# Design review: a minibinder against DNA-damage-inducible protein D

This site on DNA-damage-inducible protein D from Bacteroidota mixes aromatic and aliphatic side chains with histidines, amides and charged groups, mostly on helices. A binder has to fit that uneven surface while compensating any polar group it cuts off from water. Every structure and effect described here comes from computational prediction, not measurement.

Target sequence: MKKIETIVPYNQNVPLHIGAFIEAIEQLEMHFNAASMEHFFESDKELGMAIKRAMAICRNLGFPLEQHFSKRYVSNSDSHNLKIDWQMSKTAYFLTMINGDPDNPLVGRFQWELLKKMV

Starting binder, 91 residues: SKVVSPKELEEEPKKSVDKLLDKARKLIESGDIQNALSNLNFILIFIYIMGLISEEKQIEFAETATEAAKLVRKDKEKVKRLISKMKRILQ

Folding the sequences together gives this model.
Amino acid sequence: MKKIETIVPYNQNVPLHIGAFIEAIEQLEMHFNAASMEHFFESDKELGMAIKRAMAICRNLGFPLEQHFSKRYVSNSDSHNLKIDWQMSKTAYFLTMINGDPDNPLVGRFQWELLKKMV
Amino acid sequence: SKVVSPKELEEEPKKSVDKLLDKARKLIESGDIQNALSNLNFILIFIYIMGLISEEKQIEFAETATEAAKLVRKDKEKVKRLISKMKRILQ
């Protein structure tokens, strides 16, 4: 008979909608890039600074940066210039979203909603 | 070049996500599968974290997104219909 660890802790501690969210994220093949979150930030400068802060956090925590960030060069169809679109792990993506400018109220709201889900 | 702004996401989140779902459909139509999946990931994270829809609708939305991700390289037309379903669940 399967024991307590399989049945009680996981099902009792994870509401069904949270489990469905986690499964969906895993099935989307963890495709995370900077371009997909540009709407969250006021400017390309804010996004760039958020990425830099997320990199600093990963470095300070001893996470291998190459496992969390990868450069992808994409063409800018309007200008013939190359643009960097950072590819990210799930961890790097969330770290970037919470490290926007404090003057961006969406950043603070997102941080608060995340904290509420942890308690 | 942005479809929505942070102000729109904050003030009219469901309308903003609806526009982002339209962007995902266009990315699929153009064959940009990687960016389409990344766009859906942003939508999932935003809807879940910000609590935009009921828990019952969130389950249905997440299951629909999972099915779309499984089919994205196999049946683009069904994926576009699944995006339409996600737009309906959002409302």

Each round makes substitutions in the reference, the best binder so far, which is initially the starting design.

## The flanks around target H39 and H17

Round 1 combines L20->F and I59->L, which in this model appear to leave the binder worse at binding the target. Position 20, in binder helix 2, lies against target H39 with either side chain. In helix 4, binder I59 rests on target L16, H17 and A20, whereas leucine only grazes H17 and A20. Its different branching may fit less well, though the substitutions are not tested separately. Neither is kept.

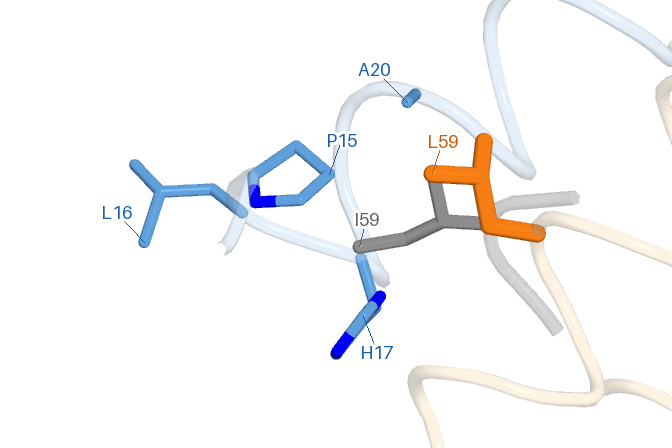
I59->L beside target L16, H17 and A20, with the old side chain gray, the new one orange and target residues blue. The close-ups each come from a single predicted structure, whose polar contacts are dashed; the text follows the consensus of the predictions, so the two can differ.

In round 2, K2->S leaves the predicted hold on the target about as it was. Binder K2, in the N-terminal loop, hydrogen-bonds to the backbone of target E38 and F41, while serine merely brushes E38 and H39. Those bonds may be worth little because water competes for them. The reference stands.

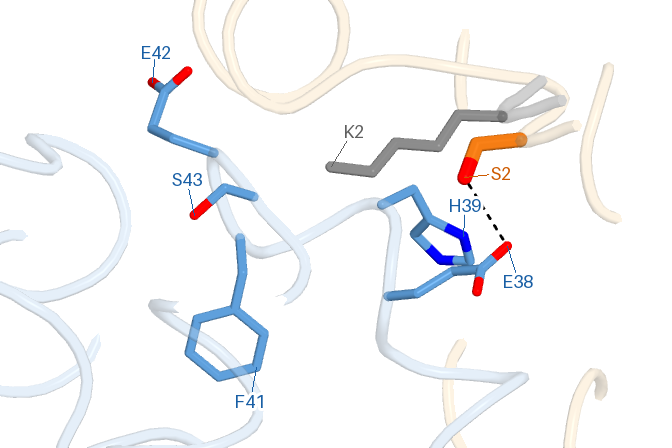
K2->S near target E38, H39 and F41.

With L37->A and Y48->E in round 3, the binder is predicted to bind about as tightly as the reference. Both sit in binder helix 3, where alanine gives up the contact with target H31. Glutamate loses the ring's packing on target F21 and K117 but keeps I18 and adds a hydrogen bond to H17, so gains may offset losses. The pair is set aside.

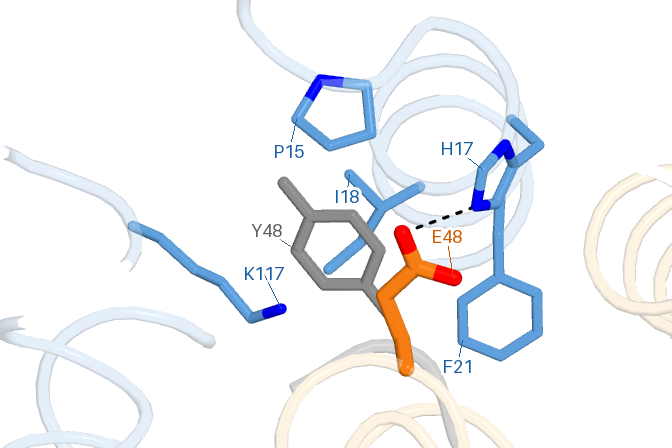
Y48->E among target H17, I18, F21 and K117.

## The aromatic patch and its borders

Round 4 sets F42->S against the reference, and predicted binding is weaker. Binder F42, in helix 3, contacts target S36, M37, F40 and M97. Serine forms hydrogen bonds to target S36 and Y93 but leaves the methionines and F40 behind. The new bonds probably cannot repay the lost nonpolar packing, and phenylalanine stays.

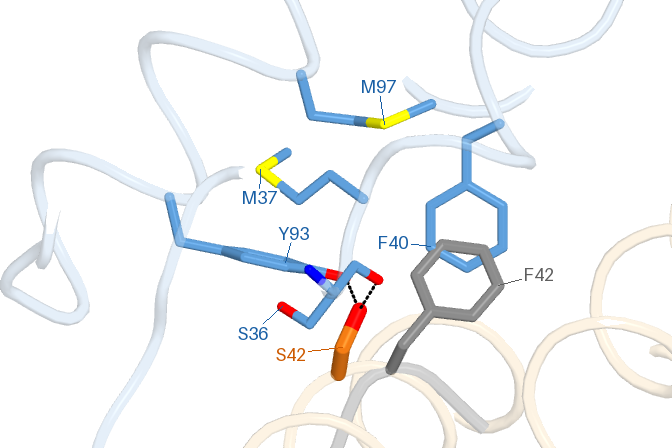
F42->S facing target S36, M37, F40, Y93 and M97.

Round 5's E55->Q appears, in the model, to leave binding no better or worse. Binder E55, in helix 4, leans on target H17, while neutral glutamine finds no lasting partner. That contact seems dispensable, and the reference is unchanged.

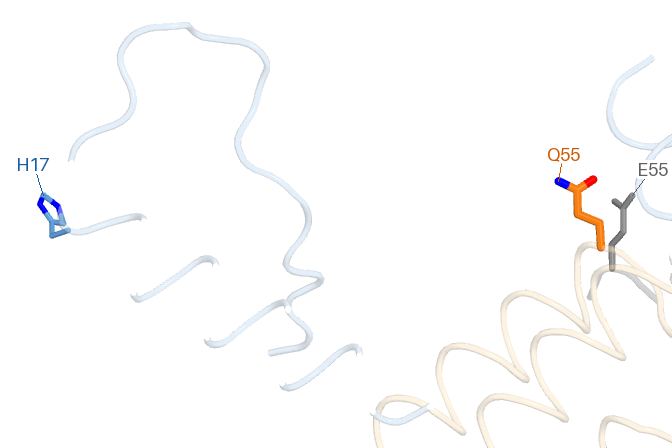
E55->Q near target H17.

In round 6, P6->F and M50->Q loosen the predicted hold. In binder helix 1, phenylalanine trades proline's contact with target H39 for N104 and L106. Binder M50, in helix 3, lies against target R109, F110 and E113, but the more polar glutamine only skims L106 and R109. Lost methionine packing is a plausible cause, although the binder also shifts and neither substitution is isolated. Both are dropped.

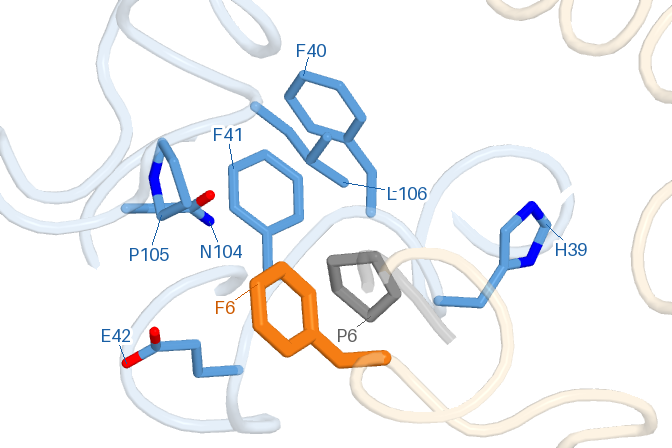
P6->F beside target H39, F40, F41, E42, N104 and L106.

With S1->K and N39->H in round 7, the modelled binder appears to bind just about as tightly. Its first residue hardly reaches target E38 in either form. The larger histidine in helix 3 settles against target S36, which asparagine only brushes, but binder Q34 loses its hydrogen bond to target R72. Neither substitution is adopted.

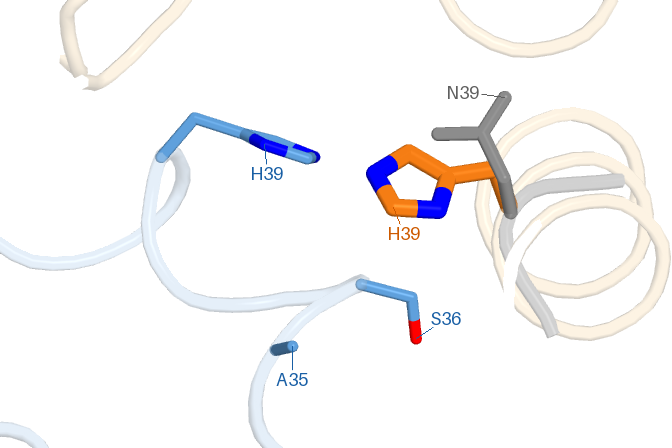
Binder N39->H near target A35, S36 and H39.

Round 8 compares V4->K plus I45->V with the reference: weaker, by prediction. Binder loop position 4 still touches target H39 but loses its backbone hydrogen bond to it. In helix 3, binder I45 reaches target F21, F32, Y93, F94 and F110, of which the shorter valine keeps only F94. Either loss could matter, and the pair is discarded.

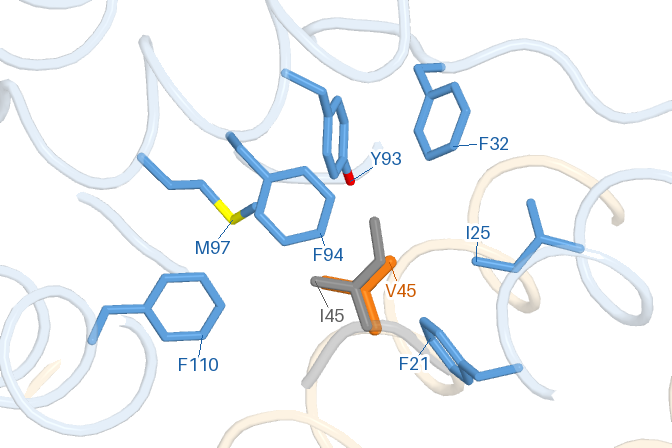
I45->V among target F21, F32, Y93, F94 and F110.

In round 9, P6->L and K70->Y appear to make the modelled binder neither better nor worse at binding. Leucine exchanges proline's contacts with target H39 and F40 for N104 and L106, perhaps an even trade. Tyrosine, in binder helix 4, loses lysine's contact with target Q27 and gains no steady replacement. The reference remains.

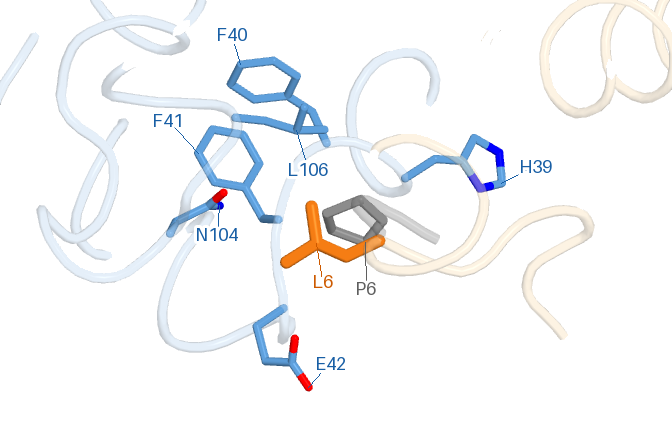
P6->L beside target H39, F40, F41, E42, N104 and L106.

Round 10's L9->A and R73->M leave the predicted hold far looser. In the reference, binder L9 in helix 1 spans target H39 and L106, and binder loop residue R73 forms a salt bridge with target E29. Alanine shortens the first side chain and methionine removes the second's charge. The variant cannot be placed reliably on the target, so its contacts cannot show which loss matters. It is dropped.

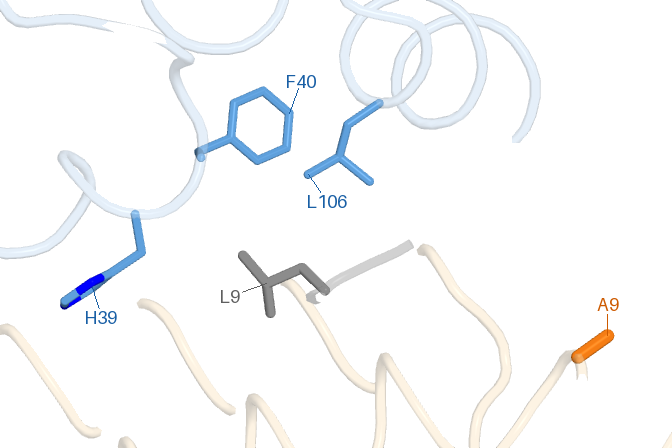
L9->A, overlaid on the reference pose, near target H39, F40 and L106.

With I45->V alone in round 11, the binder is expected to bind about as tightly as the reference. Valine retains target F21 and F94, apparently enough nonpolar contact here. This suggests that round 8's setback comes from V4->K or from the combination. Isoleucine stays.

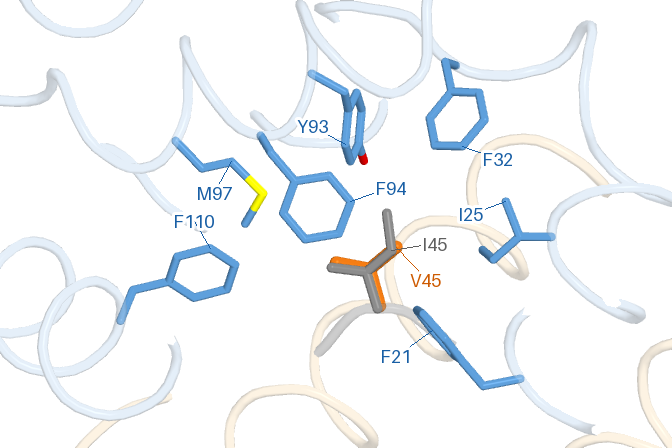
I45->V facing target F21, F32, Y93, F94 and F110.

Round 12 sets N41->L and F42->V against the reference, and predicted binding is far stronger. Binder N41, in helix 3, touches target L28 and F32 and hydrogen-bonds to the H31 backbone. Leucine instead nestles among target F21, I22, F32 and Y93. Valine keeps target S36, M37 and F40 and exchanges M97 for Y93, preserving nonpolar contact that serine lacks in round 4.

The binder shifts, bringing its I33 onto target M30 and its L37 onto target I25. A hydrocarbon probably suits this aromatic patch better than an amide, and a smaller neighbour may let it settle, but the credit belongs to the pair. Both enter the new reference.

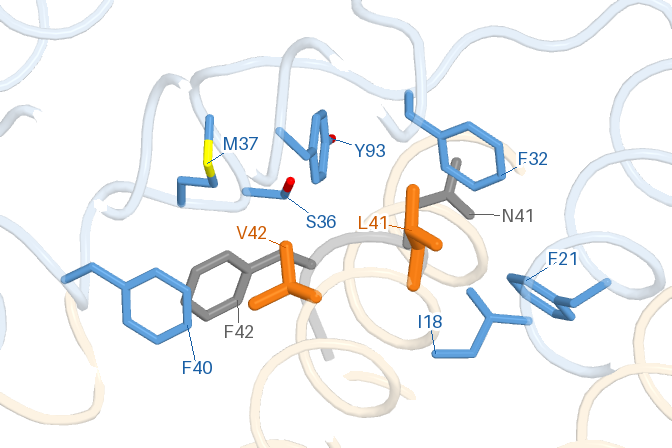
N41->L and F42->V against target F21, F32, M37, F40 and Y93.

## The surface around target L106 and the rim at V14

In round 13, P6->F alone appears, in this model, to make the binder better at binding. Proline already touches target F40, F41, E42 and N104. Phenylalanine keeps these, releases target H39 and adds P105 and L106, so its broad ring plausibly covers this surface more fully. That casts suspicion on M50->Q in round 6, although the reference has since changed. F6 is carried forward.

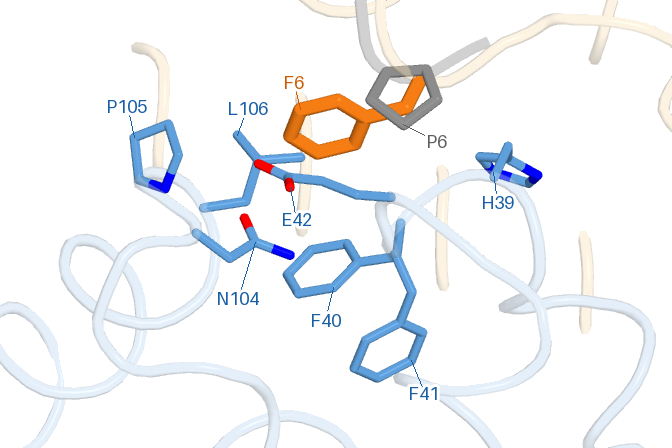
P6->F near target F40, F41, N104, P105 and L106, with the previous binder overlaid on the new pose.

Round 14's F6->Y and N35->S leave the computed hold far looser. Tyrosine adds a hydroxyl to the ring lying between target F40 and L106, while serine shortens a binder helix 3 residue that rests on target N33. Burying the hydroxyl or losing the amide could be costly, but no dependable bound arrangement emerges to distinguish them. Neither is kept.

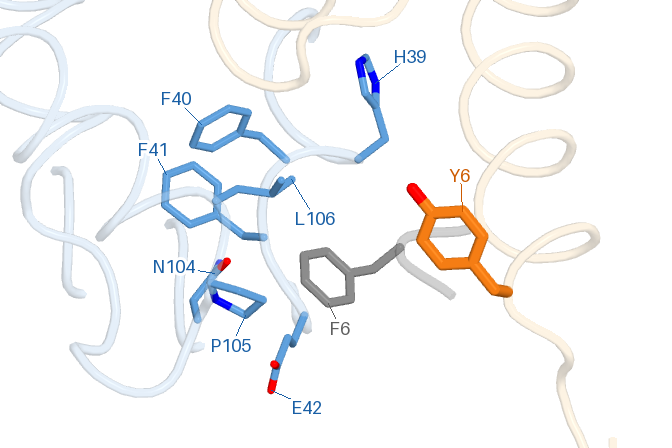
F6->Y, overlaid on the reference pose, near target F40, F41, N104, P105 and L106.

With F46->V and I49->S in round 15, the binder is predicted to bind far less tightly. In helix 3, binder F46 touches target L106, which valine no longer reaches. Binder I49 contacts target F40, L106, R109, F110 and E113, while serine keeps only R109. Together they probably strip too much nonpolar cover from this surface, and the reference stands.

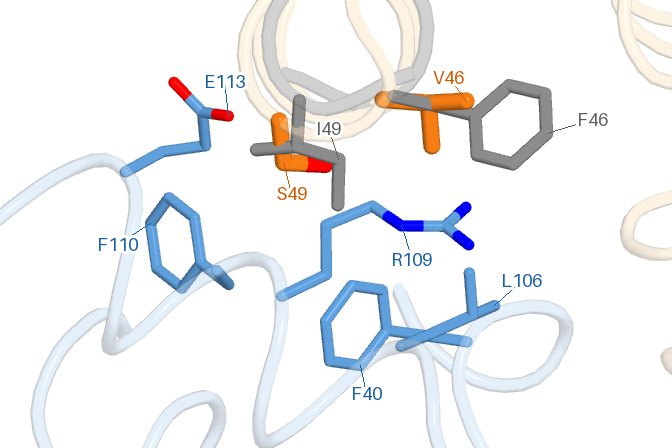
F46->V and I49->S facing target F40, L106, R109, F110 and E113.

Round 16 compares E10->K plus E55->K with the reference: stronger, by prediction. Before and after, binder position 10 in helix 1 only grazes target P105, and position 55 rests on target V14, so direct contacts do not explain the gain. Elsewhere, binder N35 gains hydrogen bonds to target N33 and S36. The charge reversals may improve longer-range electrostatics or subtly reseat the binder. Both are kept.

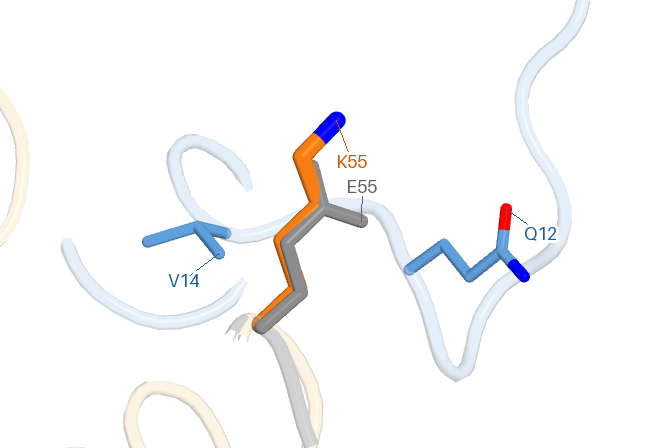
E55->K near target Q12 and V14.

## The whole interface

The best design carries P6->F, E10->K, N41->L, F42->V and E55->K, and is predicted to bind far more strongly than the starting binder.

Final sequence: SKVVSFKELKEEPKKSVDKLLDKARKLIESGDIQNALSNLLVILIFIYIMGLISKEKQIEFAETATEAAKLVRKDKEKVKRLISKMKRILQ

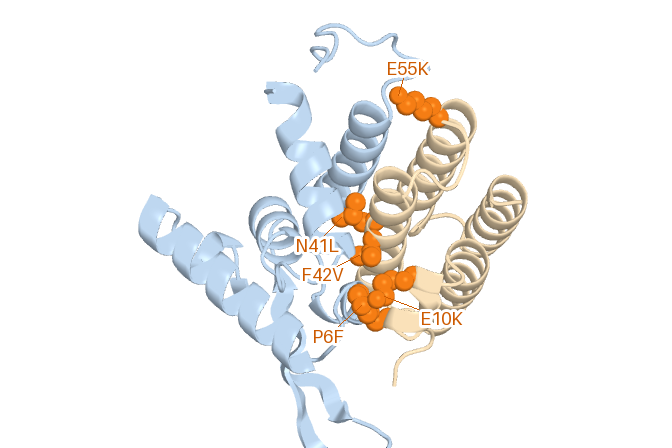
The final complex, with the target pale blue, the binder pale orange and the substituted side chains as orange spheres.

The predictions favor a nonpolar face on binder helix 3. Leucine at 41 paired with valine at 42 meets target F21, F32, M37 and Y93. Binder I45 covers target F94, with valine tolerated in the starting design, and binder F46, I49 and M50 extend the face toward target L106 and R109. Beside this core, the predictions favor phenylalanine at binder position 6 and lysines at 10 and 55 taken together, while the amides of binder Q34 and N35 supply hydrogen bonds around target N33.

They disfavor serine at binder position 42 and, most strongly, the pairs F46->V with I49->S, L9->A with R73->M, and F6->Y with N35->S, whose members remain untested singly. Overall, they favor well-fitted nonpolar side chains on the target's aromatic patch, with polar groups kept to its borders.